Antibody variants against a DUF4250 domain-containing protein

Covering oily side chains on a protein surface is usually favourable, but covering charged ones strips away water that the binder must replace with polar partners. This site, on a DUF4250 domain-containing protein from Gammaproteobacteria, presents both kinds along its helices and neighbouring loops. The binder is an antibody Fv. All structures and effects described here are model predictions, and none has been tested by experiment.

Target sequence: MELEHPEHLNPFILLGIVNEKLRLTCNSLDQLADEMDMSKQEIESQLHKIRFHYQPLNNQFVQD

Starting design: VH: QVQLVQSGAEVKKPGSSVKVSCKASGYTSNYATVHWVRQAPGQGLEWMGEIILLFGRIDYNQRFKGRVTITADESTSTAYMELSSLRSEDTAVYYCARTQYSDDDDSEIWGQGTLVTVSS VL: DIVMTQTPLSLSVTPGQPASISCRSSQSVQDSGGYALLHWYLQKPGQSPQLLIYEASKRASGVPDRFSGSGSGTDFTLKISRVEAEDVGVYYCMQSATTPDTFGQGTKLEIK

Computed backbone of the complex, before any changes:
Amino acid sequence: MELEHPEHLNPFILLGIVNEKLRLTCNSLDQLADEMDMSKQEIESQLHKIRFHYQPLNNQFVQD
Amino acid sequence: QVQLVQSGAEVKKPGSSVKVSCKASGYTSNYATVHWVRQAPGQGLEWMGEIILLFGRIDYNQRFKGRVTITADESTSTAYMELSSLRSEDTAVYYCARTQYSDDDDSEIWGQGTLVTVSS
Amino acid sequence: DIVMTQTPLSLSVTPGQPASISCRSSQSVQDSGGYALLHWYLQKPGQSPQLLIYEASKRASGVPDRFSGSGSGTDFTLKISRVEAEDVGVYYCMQSATTPDTFGQGTKLEIK
């Protein structure tokens, strides 16, 4: 995980936030990254810590 | 800060089981993962499995073919690893390690290790 | 399983001199976001392992800046710019990109 910013979120909290946005307002990981002002790499790496990955077909992060 | 204290050394016979405990003392939250790693005498490190505490999700190293059972008791801040059908090659020091997640920083701490000796 | 291969398996270093340890993985250890999930641990004599470097190049809290990590894909290096007596122990690389997590066989560092 990249530890570079004070508001770097706990991956368990981040998971809830990103999946809600992907379900309701963001159609892709690219759009999500723009909305959150985070890189895709930051989001994916943080959620990999808790064994979650992005699934394009569902537009959701799911358990490995 | 947080410390992990493991149960004491055990001597076991082949075919029996051992259950090693790993108690976290100090402040903890369930935003954590507990890993189990073993080290045979004079050998390297081998990952056995983990439990993600918030979800109760457990992943095992399939090399152990279902002989490992990992559990946790949140009320006592204690994780457990049970290894069954013990063989002499299971003689090792068994470690627990805890990764604690927070908004600012993650931390990783290791228990002191538990020697399990399997001999006939 | 991803096989992690370390070289050398043992090295003996004069205090104040640099040391370098290589770790190669049998397949890429980068996650879907492109981050290398390659970590370095030190096990000092008689102690539990401790995390030194995570995600190939990031130092864990309290780790001196004489330790640095680099690499990507399948080839990674741990460097110690000036070896001190307290650096003695066994160094392991470990990948967490693919379950099961796997360690290299270890590199024993000694002072000569």
């Amino acid at each position: 995980m990249e530890l570079e910013h004070p508001e770097h979120l706990n991956p368990f909290i981040l998971l809830g936030i990103v999946n809600e946005k992907l379900r309701l307002t963001c159609n892709s990981l690219d759009q999500l990254a723009d909305e959150m002002d985070m890189s895709k790499q930051e989001i994916e790496s943080q959620l990999h810590k808790i064994r979650f990955h992005y699934q394009p077909l569902n537009n959701q992060f799911v358990q490995d | 800060q947080v410390q992990l204290v493991q149960s004491g050394a055990e001597v076991k016979k082949p075919g029996s089981s051992v259950k090693v405990s790993c108690k976290a003392s100090g402040y903890t939250s369930n935003y954590a993962t507990v890993h189990w790693v073993r080290q045979a005498p004079g050998q390297g490190l081998e990952w056995m499995g983990e439990i993600i505490l918030l979800f109760g999700r457990i992943d095992y190293n399939q090399r152990f073919k279902g002989r490992v059972t990992i559990t946790a008791d949140e009320s006592t801040s204690t994780a457990y690893m049970e290894l069954s059908s013990l063989r002499s090659e299971d003689t090792a020091v068994y470690y627990c390690a805890r990764t604690q997640y927070s908004d600012d920083d993650d931390s990783e701490i290791w228990g002191q290790g538990t020697l399990v000796t399997v001999s006939s | 399983d991803i096989v992690m291969t370390q070289t050398p398996l043992s090295l003996s270093v004069t205090p104040g001199q640099p040391a370098s340890i290589s770790c190669r993985s049998s397949q890429s250890v980068q996650d879907s976001g492109g981050y290398a999930l390659l970590h370095w641990y030190l096990q000092k004599p008689g102690q539990s392992p401790q995390l030194l470097i995570y995600e190939a190049s990031k130092r864990a809290s309290g780790v001196p800046d004489r330790f640095s990590g680099s690499g990507s894909g399948t080839d990674f290096t741990l460097k110690i710019s000036r070896v001190e007596a307290e650096d003695v122990g066994v160094y392991y690389c470990m990948q967490s990109a693919t379950t099961p997590d796997t360690f290299g066989q270890g590199t024993k560092l000694e002072i000569k």

Numbering runs sequentially along each chain rather than following an antibody scheme. Each mutant is made from, and compared with, the current lead, initially the starting design.

1. Light-chain Asp31 only grazes target Glu44, Ser45 and His48. Is the Asp31 to Leu mutant expected to bind less well than the current lead? Result: No, better binding is predicted, and this mutant becomes the current lead. Leucine packs against all three residues, and heavy-chain Phe55 gains contact with target Ile50. A nonpolar side chain probably covers this helix better while removing a negative charge near target Glu44.

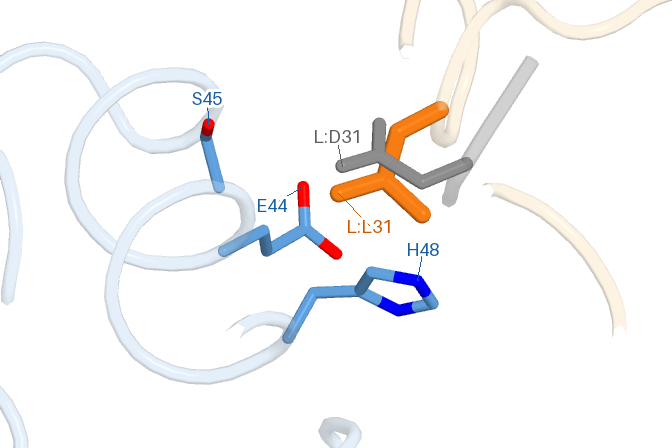
Light-chain Asp31 to Leu, with the old side chain in gray, the new one in orange, and target Glu44, Ser45 and His48 in blue. Throughout, dashed lines are the polar contacts of just the one model drawn; the text goes by what most predictions agree on, which may be fewer bonds.

2. Heavy-chain Leu54 rests on target Phe12, and the backbone of light-chain Ala97 hydrogen-bonds to target His48. How would one characterise the effect of Leu54 to Phe with Ala97 to Gln? Result: Favourable: predicted binding improves, and both edits are carried forward. Both positions keep their contacts, while light-chain Thr99 meets target Arg51 and light-chain Ser96 loses its bond to target His48. Pairing aromatic rings may help, but this mutant cannot apportion the credit.

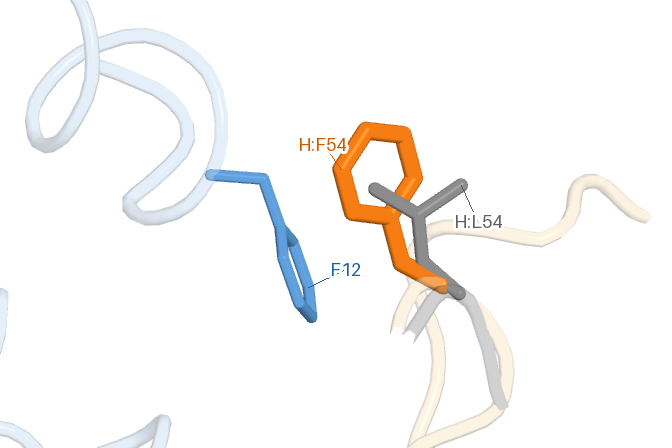
Heavy-chain Leu54 to Phe beside target Phe12.

3. Heavy-chain Phe54 contacts target Phe12, and light-chain Tyr35 lies against target Glu42 and Ser45. Does Phe54 to Leu with Tyr35 to Thr affect binding? Result: It is not predicted to, so the current lead stays. Leucine still meets target Phe12, while threonine touches target Ser45 and hydrogen-bonds to Gln41. Light-chain Ser32 and Gly33 gain bonds to target Glu44, perhaps offsetting lost packing.

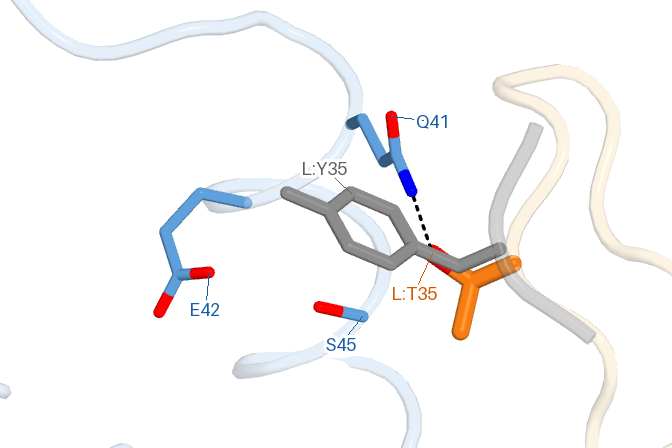
Light-chain Tyr35 to Thr with target Gln41, Glu42 and Ser45.

4. Heavy-chain Tyr31 sits against target Asn10 and Phe12. With the edit Tyr31 to Phe, is weaker binding expected? Result: No, comparable binding is predicted, and the edit is not kept. Phenylalanine retains both contacts and also reaches target Ile13, suggesting that the hydroxyl contributes little.

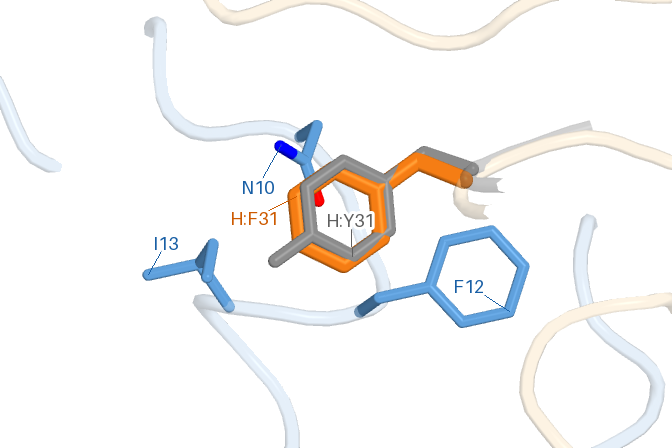
Heavy-chain Tyr31 to Phe with target Asn10, Phe12 and Ile13.

5. Heavy-chain Phe54 touches target Phe12. Heavy-chain Tyr101 nestles among target Pro11, Phe12, Lys49 and Ile50, hydrogen-bonding to the Lys49 backbone. What is the effect of Phe54 to Trp with Tyr101 to Lys? Result: Strongly unfavourable: predicted binding suffers greatly, and both edits are dropped. No reliable bound arrangement emerges, so new contacts cannot be described. Lysine may be ill suited to nonpolar surroundings beside target Lys49, and tryptophan may be too bulky.

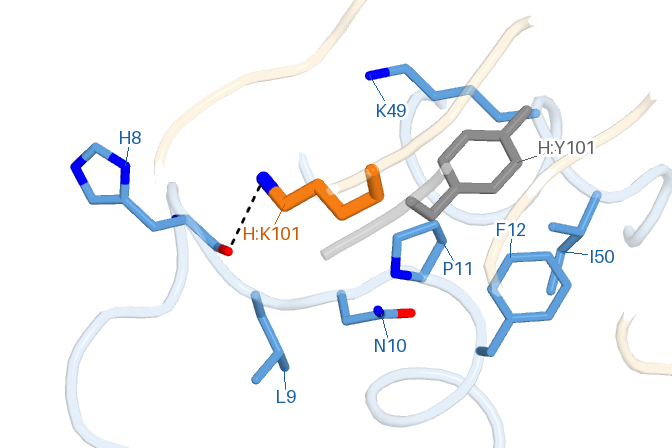
Heavy-chain Tyr101 to Lys with target residues including Pro11, Phe12, Lys49 and Ile50.

6. Light-chain Thr99 leans on target Arg51. Does Thr99 to Trp affect binding? Result: It seems to: predicted binding weakens, so threonine stays. Tryptophan finds no lasting target contact, and the backbone of light-chain Ser96 loses its hydrogen bond to target Arg51. Replacing threonine probably disturbs how this loop fits around the arginine.

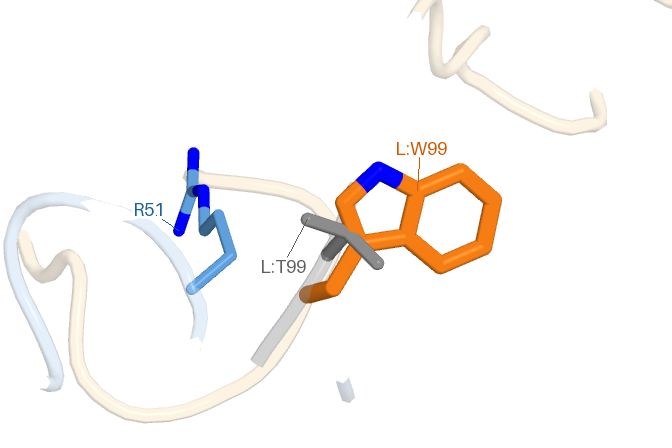
Light-chain Thr99 to Trp with target Arg51.

7. Heavy-chain Tyr31 contacts target Asn10 and Phe12, while heavy-chain Asp104 just brushes target His8. Is a mutant pairing Tyr31 to Asn with Asp104 to Pro expected to bind less well than the current lead? Result: Yes, weaker binding is predicted, and neither edit is kept. Asparagine packs against target Phe12 alone, proline remains at the edge of target His8, and heavy-chain Asp103 loses its bond to the target Asn10 backbone. The missing aromatic ring, a loop constrained by proline, or both could be responsible.

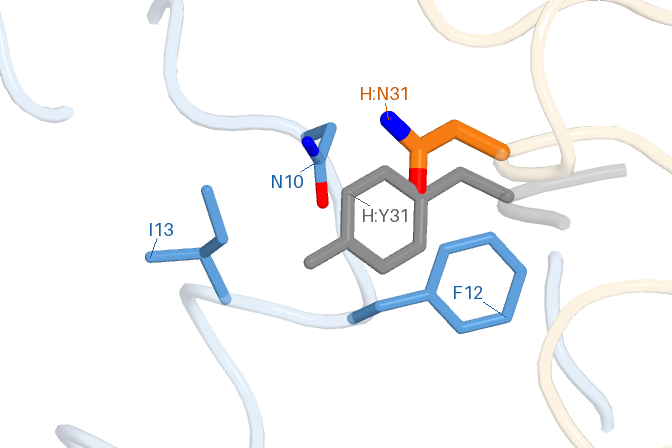
Heavy-chain Tyr31 to Asn with target Asn10, Phe12 and Ile13.

8. Heavy-chain Ser107 has no persistent contact with the target. How would one characterise the effect of Ser107 to Val? Result: Neutral: predicted binding is unaltered, and serine stays. Valine does not engage the target either, which probably explains the tolerance.

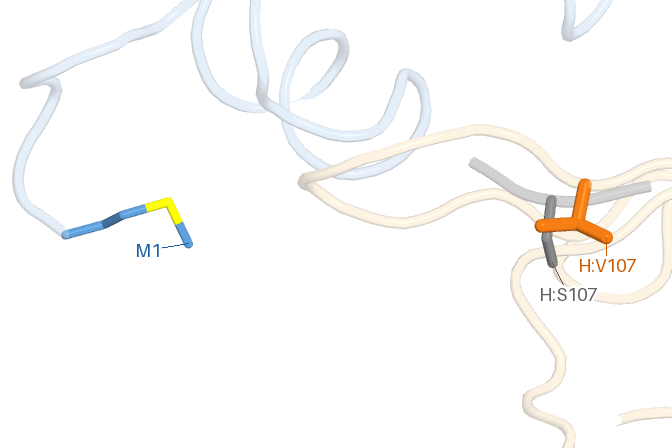
Heavy-chain Ser107 to Val with target Met1.

9. Heavy-chain Tyr101 spans target Pro11, Phe12, Lys49 and Ile50, whereas heavy-chain Glu108 has no regular target partner. Does Tyr101 to Ser with Glu108 to Ala affect binding? Result: It seems to: predicted binding weakens sharply, and both edits are dropped. Serine touches target Pro11 and bonds through its backbone to Asn10, but no longer reaches Phe12, Lys49 or Ile50. Alanine also lacks a partner. Losing a ring that bridges two target helices is the likely cause, consistent with mutant 5, although neither mutant isolates it.

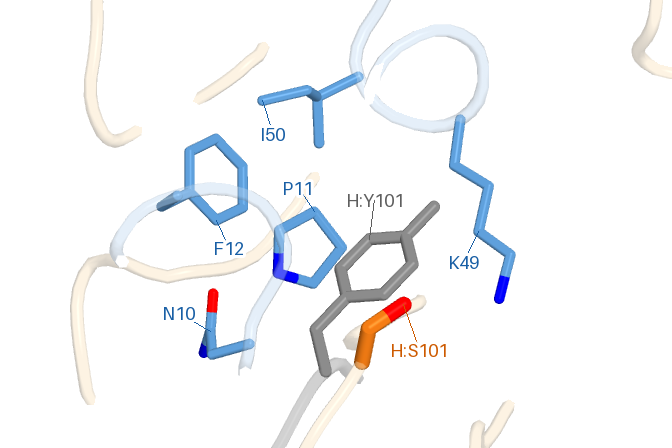
Heavy-chain Tyr101 to Ser with target Asn10, Pro11, Phe12, Lys49 and Ile50.

10. Heavy-chain Phe54 lies against target Phe12. With Phe54 to Leu alone, is weaker binding expected? Result: Yes, weaker binding is predicted, so phenylalanine stays. Leucine still touches target Phe12, but light-chain Thr99 loses contact with target Arg51. A broad, flat ring probably complements Phe12 better than a branched chain does. This also suggests that light-chain Thr35 compensates for the same edit in mutant 3.

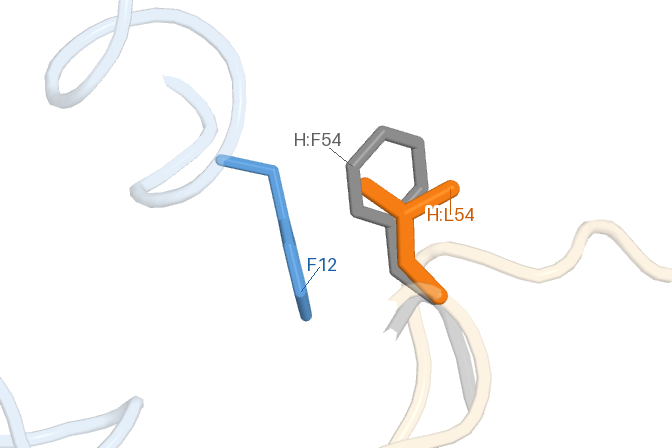
Heavy-chain Phe54 to Leu beside target Phe12.

11. Heavy-chain Asp106 forms a salt bridge with target Lys49, while light-chain Tyr54, in the framework, makes no sustained target contact. What is the effect of Asp106 to Asn with Tyr54 to Val? Result: Neutral: predicted binding is essentially unaltered, and the current lead stands. Asparagine only skims target Lys49, valine stays unengaged, and heavy-chain Asp104 gains a backbone bond with target His8. The salt bridge may be worth little, or its loss may be offset.

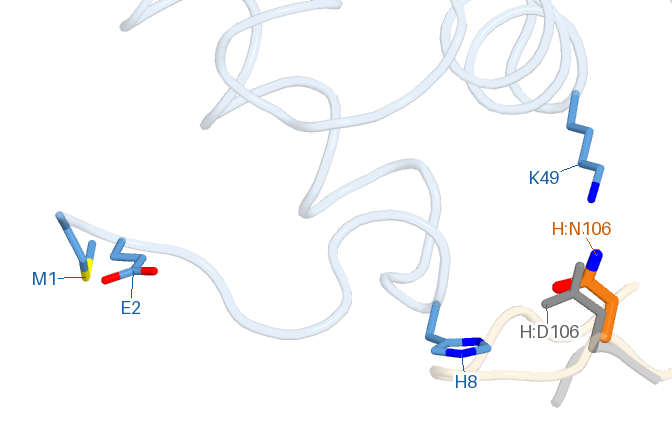
Heavy-chain Asp106 to Asn with target Met1, Glu2, His8 and Lys49.

12. Heavy-chain Arg57 rests on target Gln63 and hydrogen-bonds to the Asp64 backbone, while light-chain Thr99 contacts target Arg51. Does Arg57 to Leu with Thr99 to Asp affect binding? Result: It seems to: predicted binding weakens greatly, and neither edit is kept. Leucine contacts target Arg51 instead, while aspartate, despite its opposite charge, does not engage that arginine. Light-chain Ser96 again loses its bond to Arg51, and some packing against target Asn10 and His48 disappears. Either edit could be unsettling the wider interface.

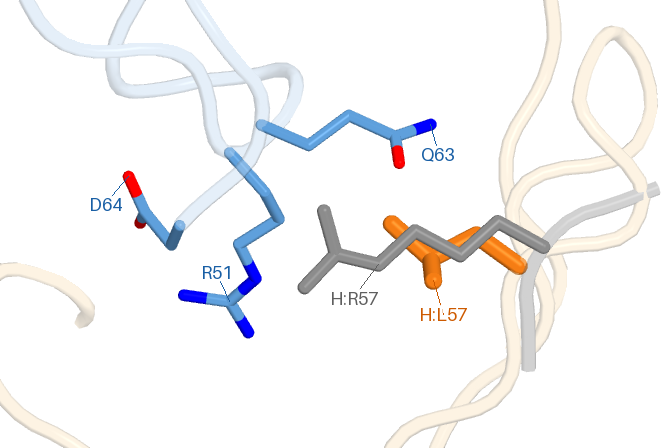
Heavy-chain Arg57 to Leu with target Arg51, Gln63 and Asp64.

13. Heavy-chain Asp103 hydrogen-bonds to the target Asn10 backbone, and heavy-chain Asp104 grazes target His8. With Asp103 to Glu and Asp104 to Ser together, is weaker binding expected? Result: No, comparable binding is predicted, and the current lead stays. Glutamate only brushes target His8, Leu9 and Asn10, and serine has no stable contact. The lost hydrogen bond appears dispensable, perhaps because water can replace it.

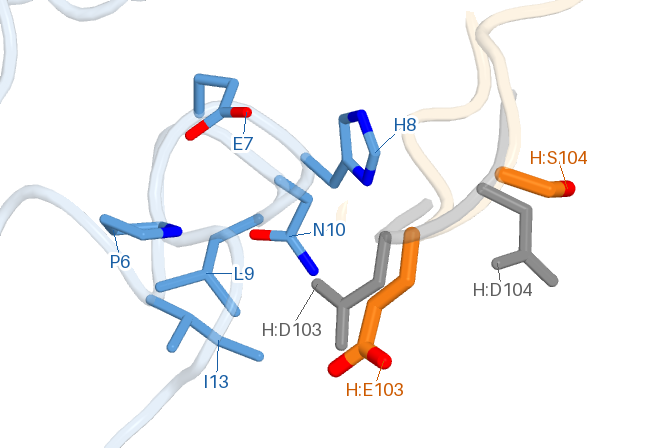
Heavy-chain Asp103 to Glu and Asp104 to Ser with target residues including His8, Leu9 and Asn10.

14. Heavy-chain Ser102 lightly touches target His8 and Asn10, and light-chain Gly33 scarcely reaches target Gln41. How would one characterise the effect of Ser102 to Gly with Gly33 to Gln? Result: Neutral: predicted binding is about the same, and neither edit is kept. The new glycine remains peripheral, glutamine meets target Lys40, and heavy-chain Asp103 loses its bond to target Asn10. These changes may be minor or may cancel.

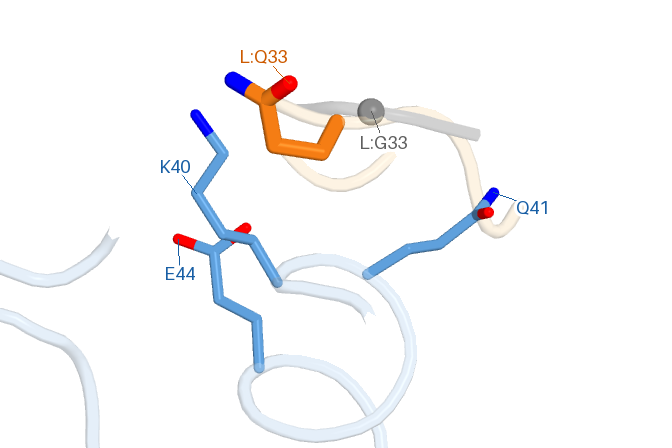
Light-chain Gly33 to Gln with target Lys40, Gln41 and Glu44.

15. Light-chain Leu37 sits against target His48, to which the backbone of light-chain Gln97 hydrogen-bonds. Does Leu37 to Phe with Gln97 to His affect binding? Result: It seems to: predicted binding improves, and this mutant becomes the current lead. Phenylalanine covers target Ser45, His48 and Lys49, and histidine keeps the backbone bond. Light-chain Tyr35 gains a hydrogen bond to target Gln46 and contact with Lys49. Fuller coverage of the helix is a plausible reason, though neither edit is tested alone.

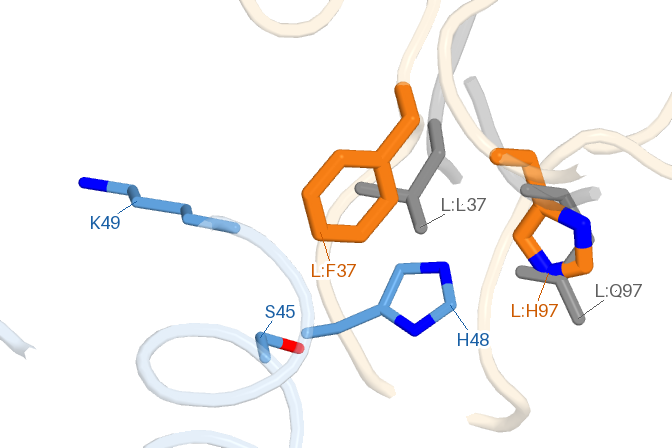
Light-chain Leu37 to Phe and Gln97 to His with target Ser45, His48 and Lys49.

16. Light-chain Tyr35 now lies along target Ser45, Gln46 and Lys49, hydrogen-bonding to Ser45 and Gln46, while the light-chain His97 backbone bonds to target His48. Is a mutant pairing Tyr35 to Thr with His97 to Tyr expected to bind less well than the current lead? Result: No, comparable binding is predicted, and the current lead stands. Threonine bonds to target Ser45 through both backbone and side chain. The new tyrosine keeps the bond to target His48 and also packs against it, so gains may balance the packing lost.

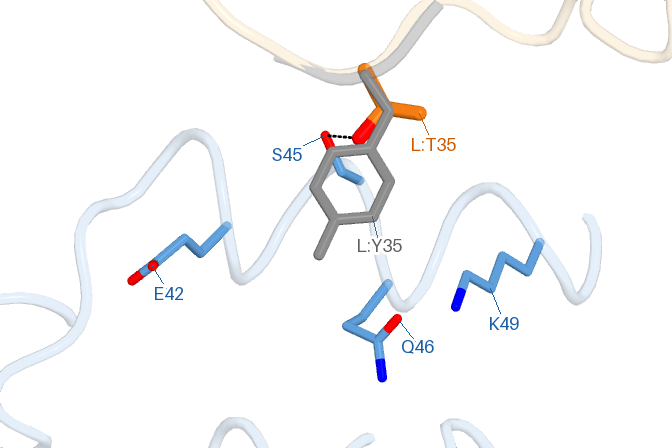
Light-chain Tyr35 to Thr with target Glu42, Ser45, Gln46 and Lys49.

The best design overall is mutant 15, predicted to bind far better than the start, with a confidently modelled interface. It carries heavy-chain Leu54 to Phe and light-chain Asp31 to Leu, Leu37 to Phe and Ala97 to His.

Final design: VH: QVQLVQSGAEVKKPGSSVKVSCKASGYTSNYATVHWVRQAPGQGLEWMGEIILFFGRIDYNQRFKGRVTITADESTSTAYMELSSLRSEDTAVYYCARTQYSDDDDSEIWGQGTLVTVSS VL: DIVMTQTPLSLSVTPGQPASISCRSSQSVQLSGGYAFLHWYLQKPGQSPQLLIYEASKRASGVPDRFSGSGSGTDFTLKISRVEAEDVGVYYCMQSHTTPDTFGQGTKLEIK

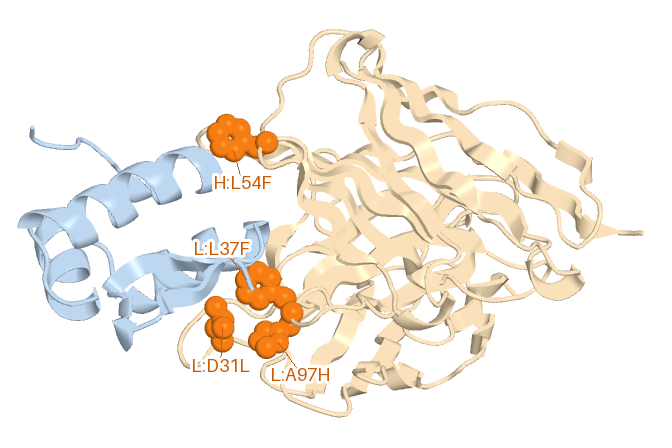
The final complex, with the target in pale blue, the binder in pale orange, and side chains that differ from the start as orange spheres.

The predictions favour aromatic rings around target Phe12: Phe over Leu at heavy-chain 54, Tyr or Phe at heavy-chain 31, and Tyr at heavy-chain 101, reaching across to target Lys49 and Ile50. Along the target helix bearing Ser45 and His48, they favour nonpolar cover, with Leu over Asp at light-chain 31 and the pairing of light-chain Phe37 with His97.

Near target Arg51 and the target's C-terminus, they favour keeping light-chain Thr99 and, less certainly, heavy-chain Arg57. Heavy-chain Glu50 and light-chain Asp101 form salt bridges with target Arg51, and heavy-chain Ile52 and Phe55 help enclose target Phe12, although none of these positions is varied. Heavy-chain 102 to 104, 106 and 107 accept some substitutions without predicted gain.

The predictions argue against bulky Trp at light-chain 99. On the evidence of paired edits only, they also discourage Asp there, a small or charged residue at heavy-chain 101, and heavy-chain Asn31 combined with Pro104.